Biochemist: The target is an HMA domain-containing protein from rosids: MKQKIVIKVQMNCQKCRTKALKVVASANGVNFLGLEGDDKDKVVVIGDGMDAVKLINCLRKKVGHSDIISLGEVEAK

The starting nanobody, numbered sequentially along its chain, is: QVQLQESGGGLVQAGGSLRLSCAASGSTDNINNEGWYRQAPGKEREFVAAINIKGSTVYADSVKGRFTISRDNAKNTVYLQMNSLKPEDTAVYYCAVLRLGDDAQQYWGQGTQVTVSS

Modelled complex:
Amino acid sequence: MKQKIVIKVQMNCQKCRTKALKVVASANGVNFLGLEGDDKDKVVVIGDGMDAVKLINCLRKKVGHSDIISLGEVEAK
Amino acid sequence: QVQLQESGGGLVQAGGSLRLSCAASGSTDNINNEGWYRQAPGKEREFVAAINIKGSTVYADSVKGRFTISRDNAKNTVYLQMNSLKPEDTAVYYCAVLRLGDDAQQYWGQGTQVTVSS
Repeated sequence: MKQKIVIKVQMNCQKCRTKALKVVASANGVNFLGLEGDDKDKVVVIGDGMDAVKLINCLRKKVGHSDIISLGEVEAK
Repeated sequence: QVQLQESGGGLVQAGGSLRLSCAASGSTDNINNEGWYRQAPGKEREFVAAINIKGSTVYADSVKGRFTISRDNAKNTVYLQMNSLKPEDTAVYYCAVLRLGDDAQQYWGQGTQVTVSS
């Protein structure tokens, strides 16, 4: 059973983008991450047992303005 | 610093099967995940499937149950087995690798054409 989270992150530089990707990659339960969108401002995260609230808070603290666009779409309810 | 070589594309009839391969070389020690994207004419590149270094797999809904991603660690090669192919699977398939070194970068192969005829 896997969750999918799409997060729009304000990351206007390569260092900001690297930091965002590393924060996501270090989060508990992450299986896959990648960049989507024409502006490469969306991080797609897929994993098991992820804490979306903890993840978004970590991104906001360490990287910048971040909003969850979509979450929980592959999880059975 | 990661070089990706795709192979296995081609022309196949609907209902048929193809197996794509993506061999990775270069700086492969910081790879977080590997996968496949595809782009049909006039459409955006879309995610198809990925596998991480722990062996977990994820699939787009449009291919779930028909495609299987796997990895041969000894060969640094990722495979996409595509079964029950449909004309809407017609696209250029790109291998992609996310490497988390000093800079995080997503590397792409040159793409391999898959054409499914009815």

Structural biologist: Every structure and outcome here is predicted by computation, and none is measured.

Biochemist: The first trial changes the binder's glutamine 106 to serine. What happens?

Structural biologist: Gln106, in CDR3, grazes target Gly34 and Leu35. The mutation comes out behind in the prediction, so the start remains the working design. No reliable pose emerges; serine may be too short to reach that strand.

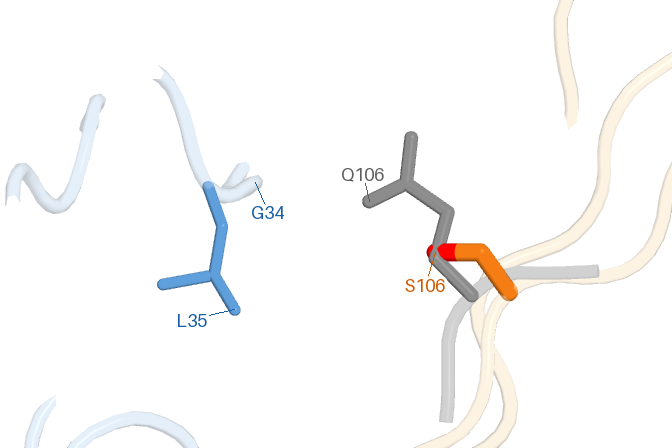
Glutamine 106 to serine near target Gly34 and Leu35, with the old side chain gray, the new one orange and target residues blue. The close-ups each come from a single predicted structure, whose polar contacts are dashed; only those that persist from model to model count as bonds in the text.

Biochemist: What about asparagine 33 to isoleucine, in CDR1?

Structural biologist: Binder Asn33 rests against target Phe32 and hydrogen-bonds to the backbone of target Leu33. The mutation is predicted to be deleterious and is dropped. The binder's placement becomes uncertain, perhaps because isoleucine removes that bond without compensating for it.

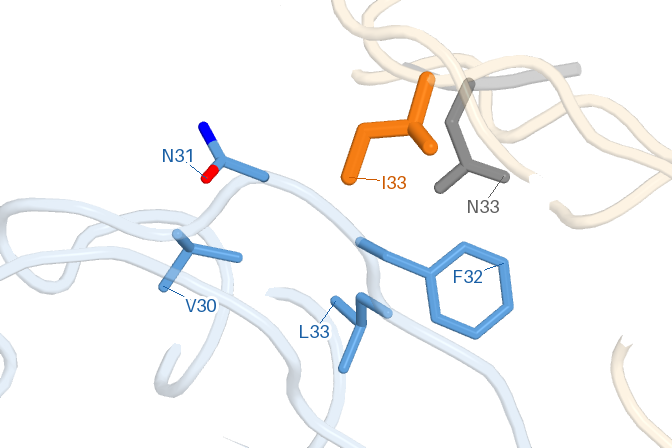
Asparagine 33 to isoleucine beside target Phe32 and Leu33.

Biochemist: And asparagine 33 to phenylalanine, with serine 56 to aspartate?

Structural biologist: Asn33 has those same contacts, while Ser56, in CDR2, brushes target Lys2 and Asn31. The pair is expected to enhance affinity and joins the working design. Phe33 lies along target Val30 through Leu33, and Asp56 just reaches Asn31. Broader packing may offset the lost hydrogen bond, though neither mutation is isolated.

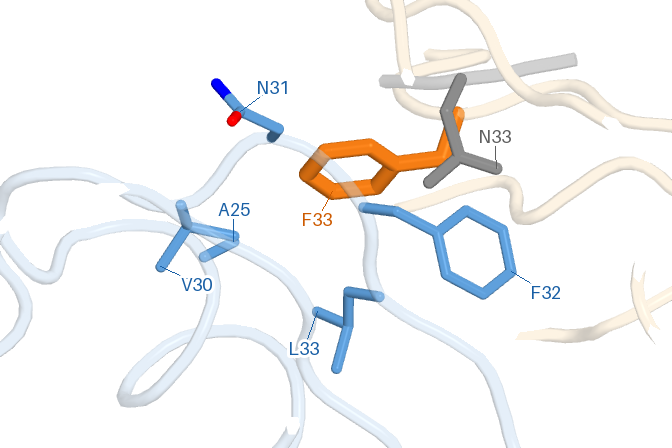
Asparagine 33 to phenylalanine beside target Val30, Asn31, Phe32 and Leu33.

Biochemist: How do asparagine 52 to threonine and aspartate 56 to leucine fare?

Structural biologist: In CDR2, Asn52 hydrogen-bonds to the backbone of target Asn31, which Asp56 skims. This variant comes out far behind in the prediction and is discarded. It has no dependable pose, possibly through losing Asn52's bond, although leucine could contribute.

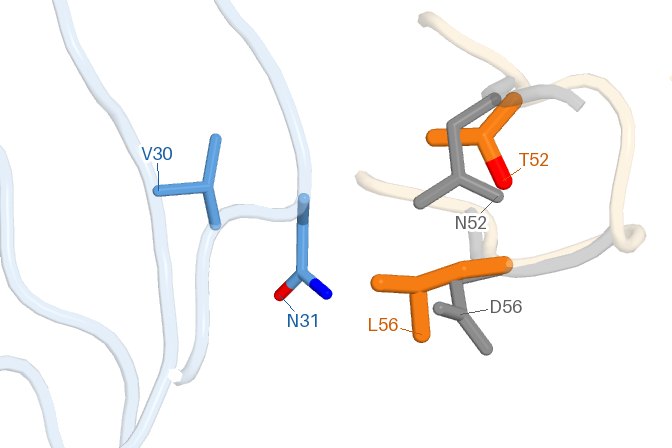
Asparagine 52 to threonine and aspartate 56 to leucine, laid onto the earlier pose near target Val30 and Asn31.

Biochemist: What does phenylalanine 33 to threonine do?

Structural biologist: Phe33 covers target Val30 through Leu33. Replacing it is predicted to be beneficial, so threonine stays. Thr33 touches target Phe32 and restores the bond to the Leu33 backbone. Binder Asn52 and Asp56 now pack against Phe32, while binder Phe47 trades it for target Val74. A small hydrogen-bonding group seems to suit this strand edge better than a ring.

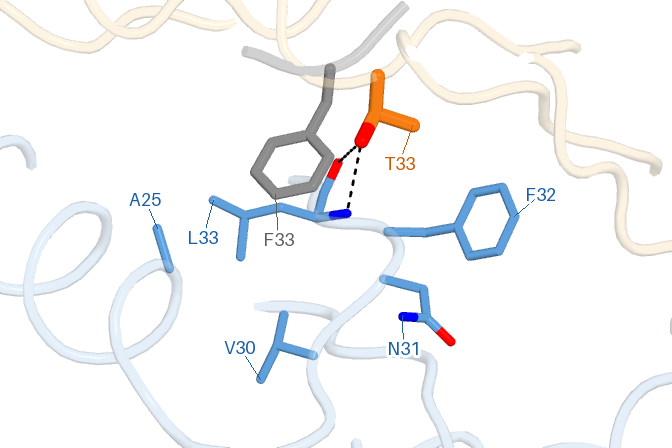
Phenylalanine 33 to threonine beside target Phe32 and Leu33.

Biochemist: Next, isoleucine 51 to proline with alanine 104 to leucine?

Structural biologist: Ile51, in CDR2, scarcely meets target Phe32. Ala104, in CDR3, nestles against target Thr18 and Leu21, its backbone bonding to Gln14 and Thr18. The combination is predicted to be severely damaging and is set aside. No convincing complex forms. Proline could distort the binder's strand, or leucine could crowd the target's helix.

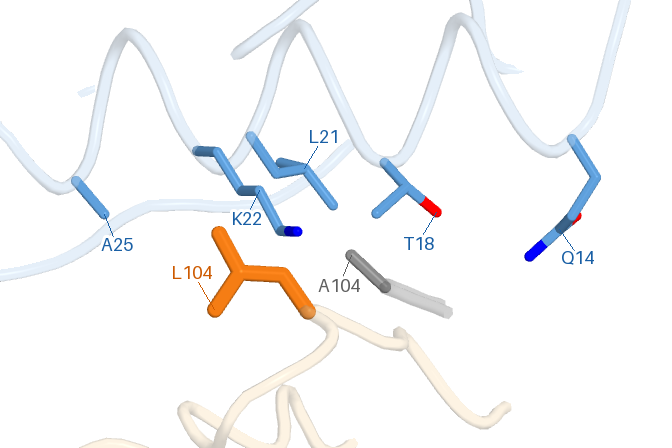
Alanine 104 to leucine near target Gln14, Thr18 and Leu21.

Biochemist: And threonine 57 to tryptophan with leucine 98 to valine?

Structural biologist: Thr57, in CDR2, makes a backbone-to-backbone hydrogen bond with target Lys77. Leu98, in CDR3, contacts target Leu21, Leu33 and Gly34. Together the mutations come out ahead in the prediction, and both are kept. Trp57 retains the bond and packs on Lys77, while Val98 holds Leu21 and Leu33. Binder Asn32 gains target Leu33 and binder Leu100 gains Ala25, though binder Phe47 and Val58 lose contacts. An indole against lysine's aliphatic stem plausibly helps, but either mutation could be responsible.

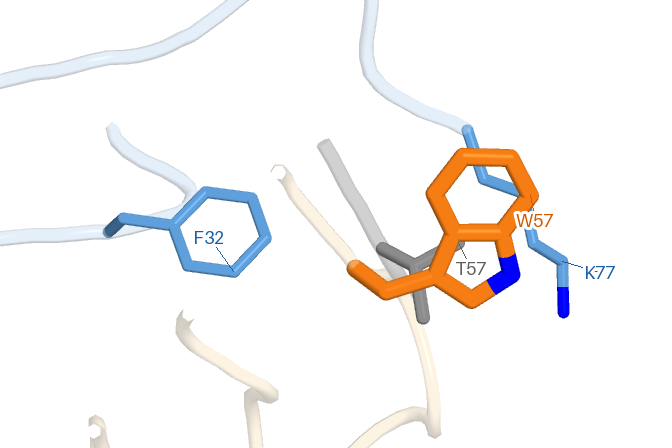
Threonine 57 to tryptophan near target Phe32 and Lys77.

Biochemist: What about threonine 33 to leucine with valine 98 to isoleucine?

Structural biologist: Thr33 touches target Phe32 and bonds to the Leu33 backbone; Val98 sits against target Leu21 and Leu33. This pair is expected to reduce affinity sharply and is rejected. The pose is unresolved. Losing the hydroxyl may matter, whereas crowding at 98 is less obvious, since leucine fitted there earlier.

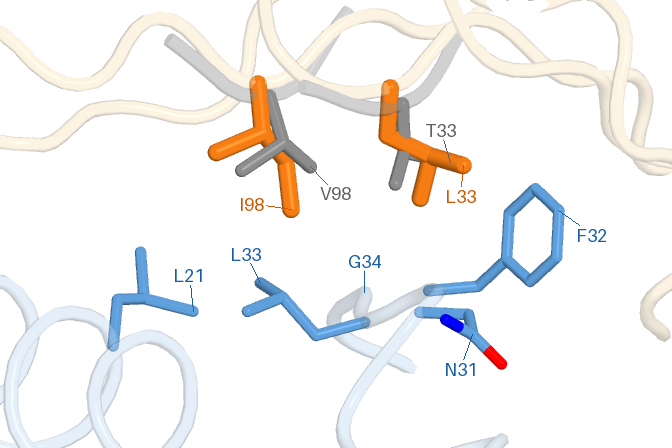
Threonine 33 to leucine and valine 98 to isoleucine near target Leu21, Phe32 and Leu33.

Biochemist: Then isoleucine 51 to leucine with glycine 101 to arginine?

Structural biologist: Ile51 grazes target Phe32, and Gly101, in CDR3, grazes target Lys22. The prediction puts this variant far behind, leaving the working design unchanged. Leu51 still skims Phe32, and Arg101 finds no stable partner. Binder framework Gln39 and Glu44 engage target Asp38, with Glu44 also salt-bridging to Lys42. Perhaps the binder shifts, with arginine poorly suited beside a lysine.

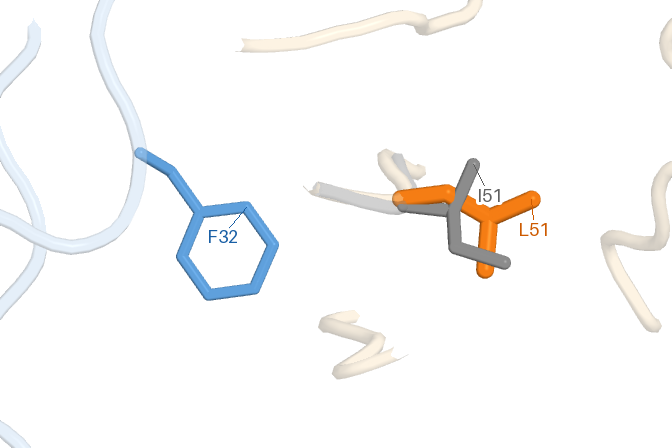
Isoleucine 51 to leucine beside target Phe32.

Biochemist: What happens with aspartate 56 to glycine?

Structural biologist: Asp56 leans on target Phe32. Glycine is predicted to be advantageous and is adopted. It only brushes Phe32 and target Lys77, so the gain may come from removing a charge beside an aromatic ring, or easing the CDR2 turn.

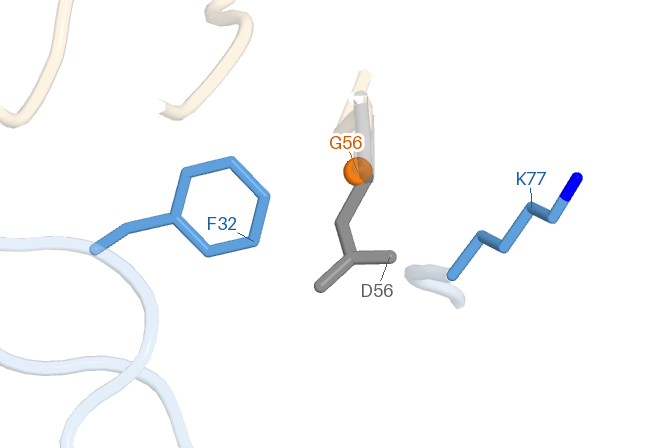
Aspartate 56 to glycine near target Phe32 and Lys77.

Biochemist: And the binder's glutamate 34 to methionine?

Structural biologist: This CDR1 glutamate has no steady target contact. The mutation is expected to enhance affinity and carries forward. Methionine has none either, but binder Tyr37 gains a hydrogen bond to target Glu36. Binder Glu44 no longer sits near the like-charged target Asp38, and binder Asn32 loses target Leu33. The effect looks indirect.

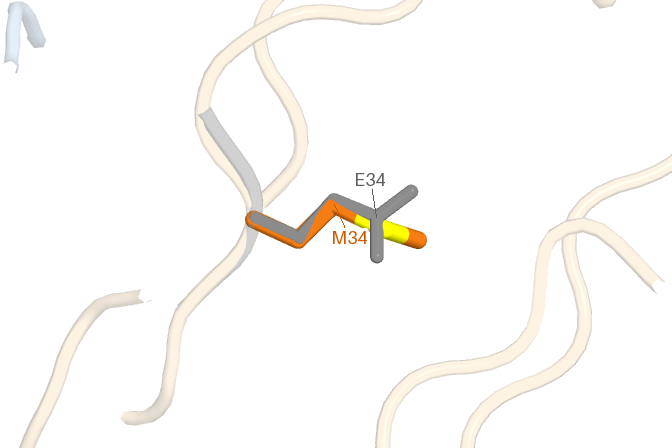
Glutamate 34 to methionine, with no target residue close enough to draw.

Biochemist: How about asparagine 52 to serine with valine 98 to histidine?

Structural biologist: Asn52 bonds to target Asn31's backbone and packs against Phe32; Val98 touches target Leu33. These mutations are predicted to be strongly deleterious, and neither is kept. No trustworthy pose results. Serine may fall short of the backbone, or histidine may be too polar beside leucine.

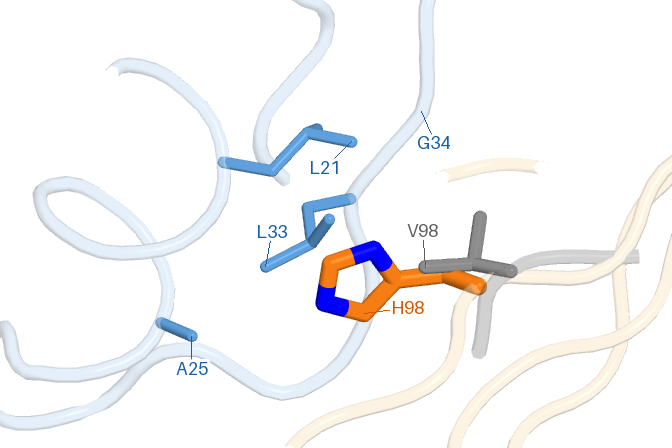
Valine 98 to histidine near target Leu21 and Leu33.

Biochemist: What does threonine 33 to isoleucine do?

Structural biologist: Thr33 hydrogen-bonds to target Leu33's backbone. Isoleucine comes out far behind in the prediction, so threonine remains. The binder has no settled placement. Both residues are beta-branched, which points to the lost hydroxyl, with isoleucine probably unable to substitute phenylalanine's broad packing.

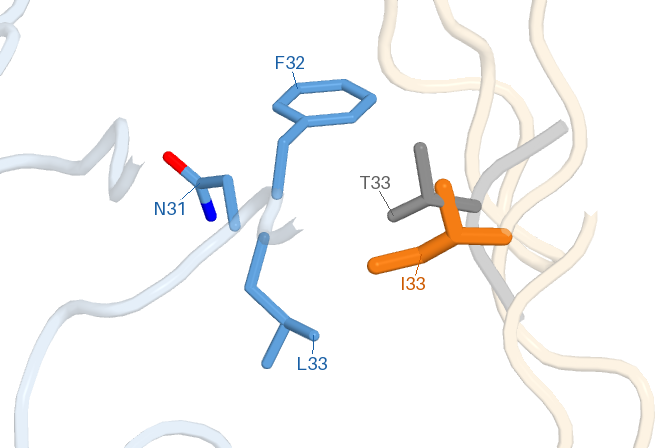
Threonine 33 to isoleucine beside target Phe32 and Leu33.

Biochemist: And glycine 56 to histidine with aspartate 103 to glycine?

Structural biologist: Gly56 lightly touches target Phe32 and Lys77, and Asp103, in CDR3, skims target Thr18. A large drop in affinity is expected, so both are discarded. The pose is uncertain; histidine might crowd the turn, or glycine might loosen CDR3.

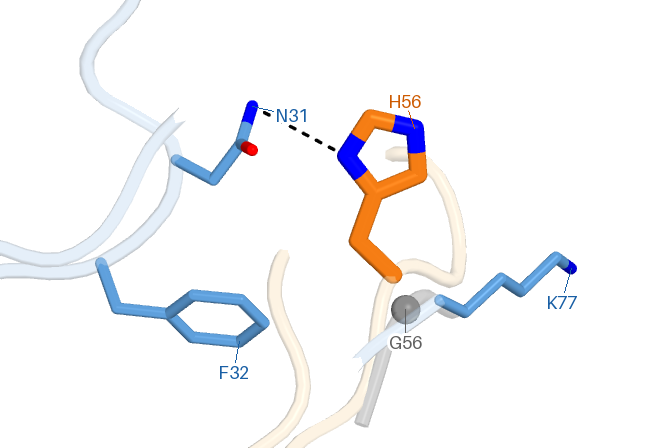
Glycine 56 to histidine near target Phe32 and Lys77.

Biochemist: What about isoleucine 51 to leucine alone?

Structural biologist: Ile51 has only its glancing contact with target Phe32. Leucine is predicted to be damaging and is dropped. It keeps that contact, and binder Asn32 regains target Leu33, but binder Thr33 and Tyr37 lose their hydrogen bonds to the target. Ile51 may help position the binding surface.

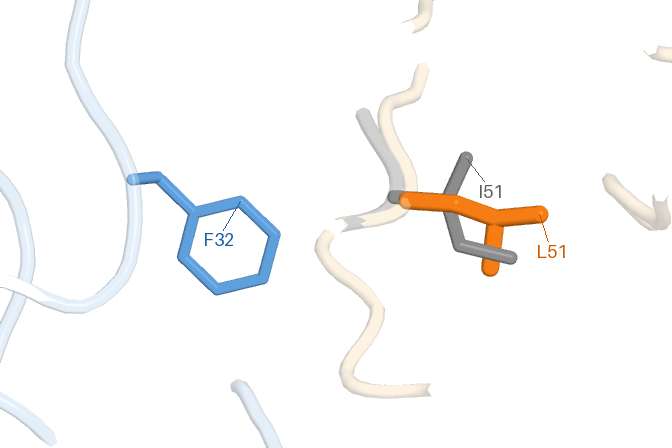
Isoleucine 51 to leucine next to target Phe32.

Biochemist: And asparagine 52 to aspartate with valine 98 to tyrosine?

Structural biologist: Asn52 contacts target Asn31's backbone and Phe32, while Val98 meets target Leu33. The pair falls far behind in the prediction and is rejected. No credible pose appears. Aspartate lacks asparagine's hydrogen-bond donor, and tyrosine may be too bulky; either could explain it.

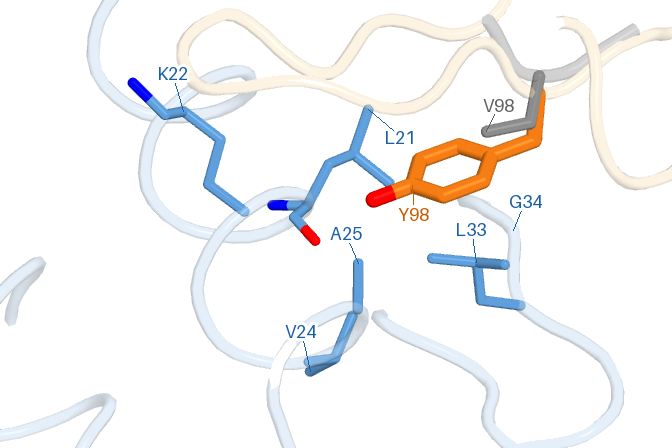
Valine 98 to tyrosine, laid onto the earlier pose near target Leu21, Ala25 and Leu33.

Biochemist: Which design is best overall?

Structural biologist: The one carrying Thr33, Met34, Gly56, Trp57 and Val98, which has a confidently modelled interface and comes out far ahead of the start in the prediction: QVQLQESGGGLVQAGGSLRLSCAASGSTDNINTMGWYRQAPGKEREFVAAINIKGGWVYADSVKGRFTISRDNAKNTVYLQMNSLKPEDTAVYYCAVVRLGDDAQQYWGQGTQVTVSS

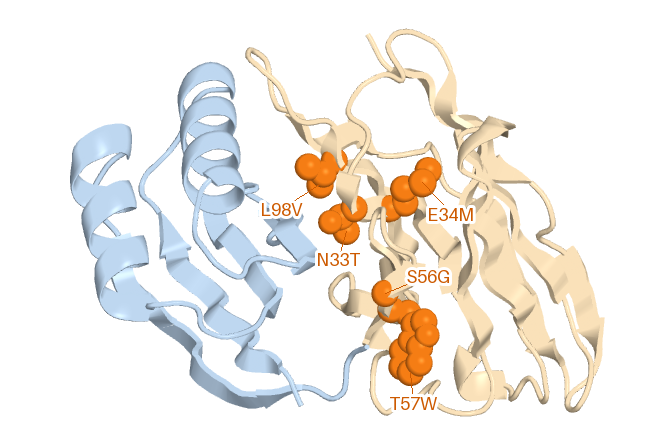
The whole final complex, with the target pale blue, the binder pale orange and side chains differing from the start as orange spheres.

Biochemist: What does this target want from a binder?

Structural biologist: The predictions favor hydrogen bonds to its exposed strand backbone: binder Thr33 to target Leu33, Asn52 to Asn31, and Gln106 to Leu35. Around these they favor nonpolar packing, with binder Ala50 and Val58 on target Phe32, Val98 on Leu33, and Leu100 and Ala104 against the helix. At the edges, binder Trp57 meets target Lys77, Tyr37 bonds to Glu36, and Lys64 salt-bridges to Glu75. Binder Ile51, Gly56 and Met34 seem to help indirectly.

Avoid isoleucine at binder position 33, leucine at 51 and serine at 106. Replacing Asn52, enlarging Val98 or Ala104, and putting bulk at 56 or 101 also look unfavorable, though those mutations appear only in pairs.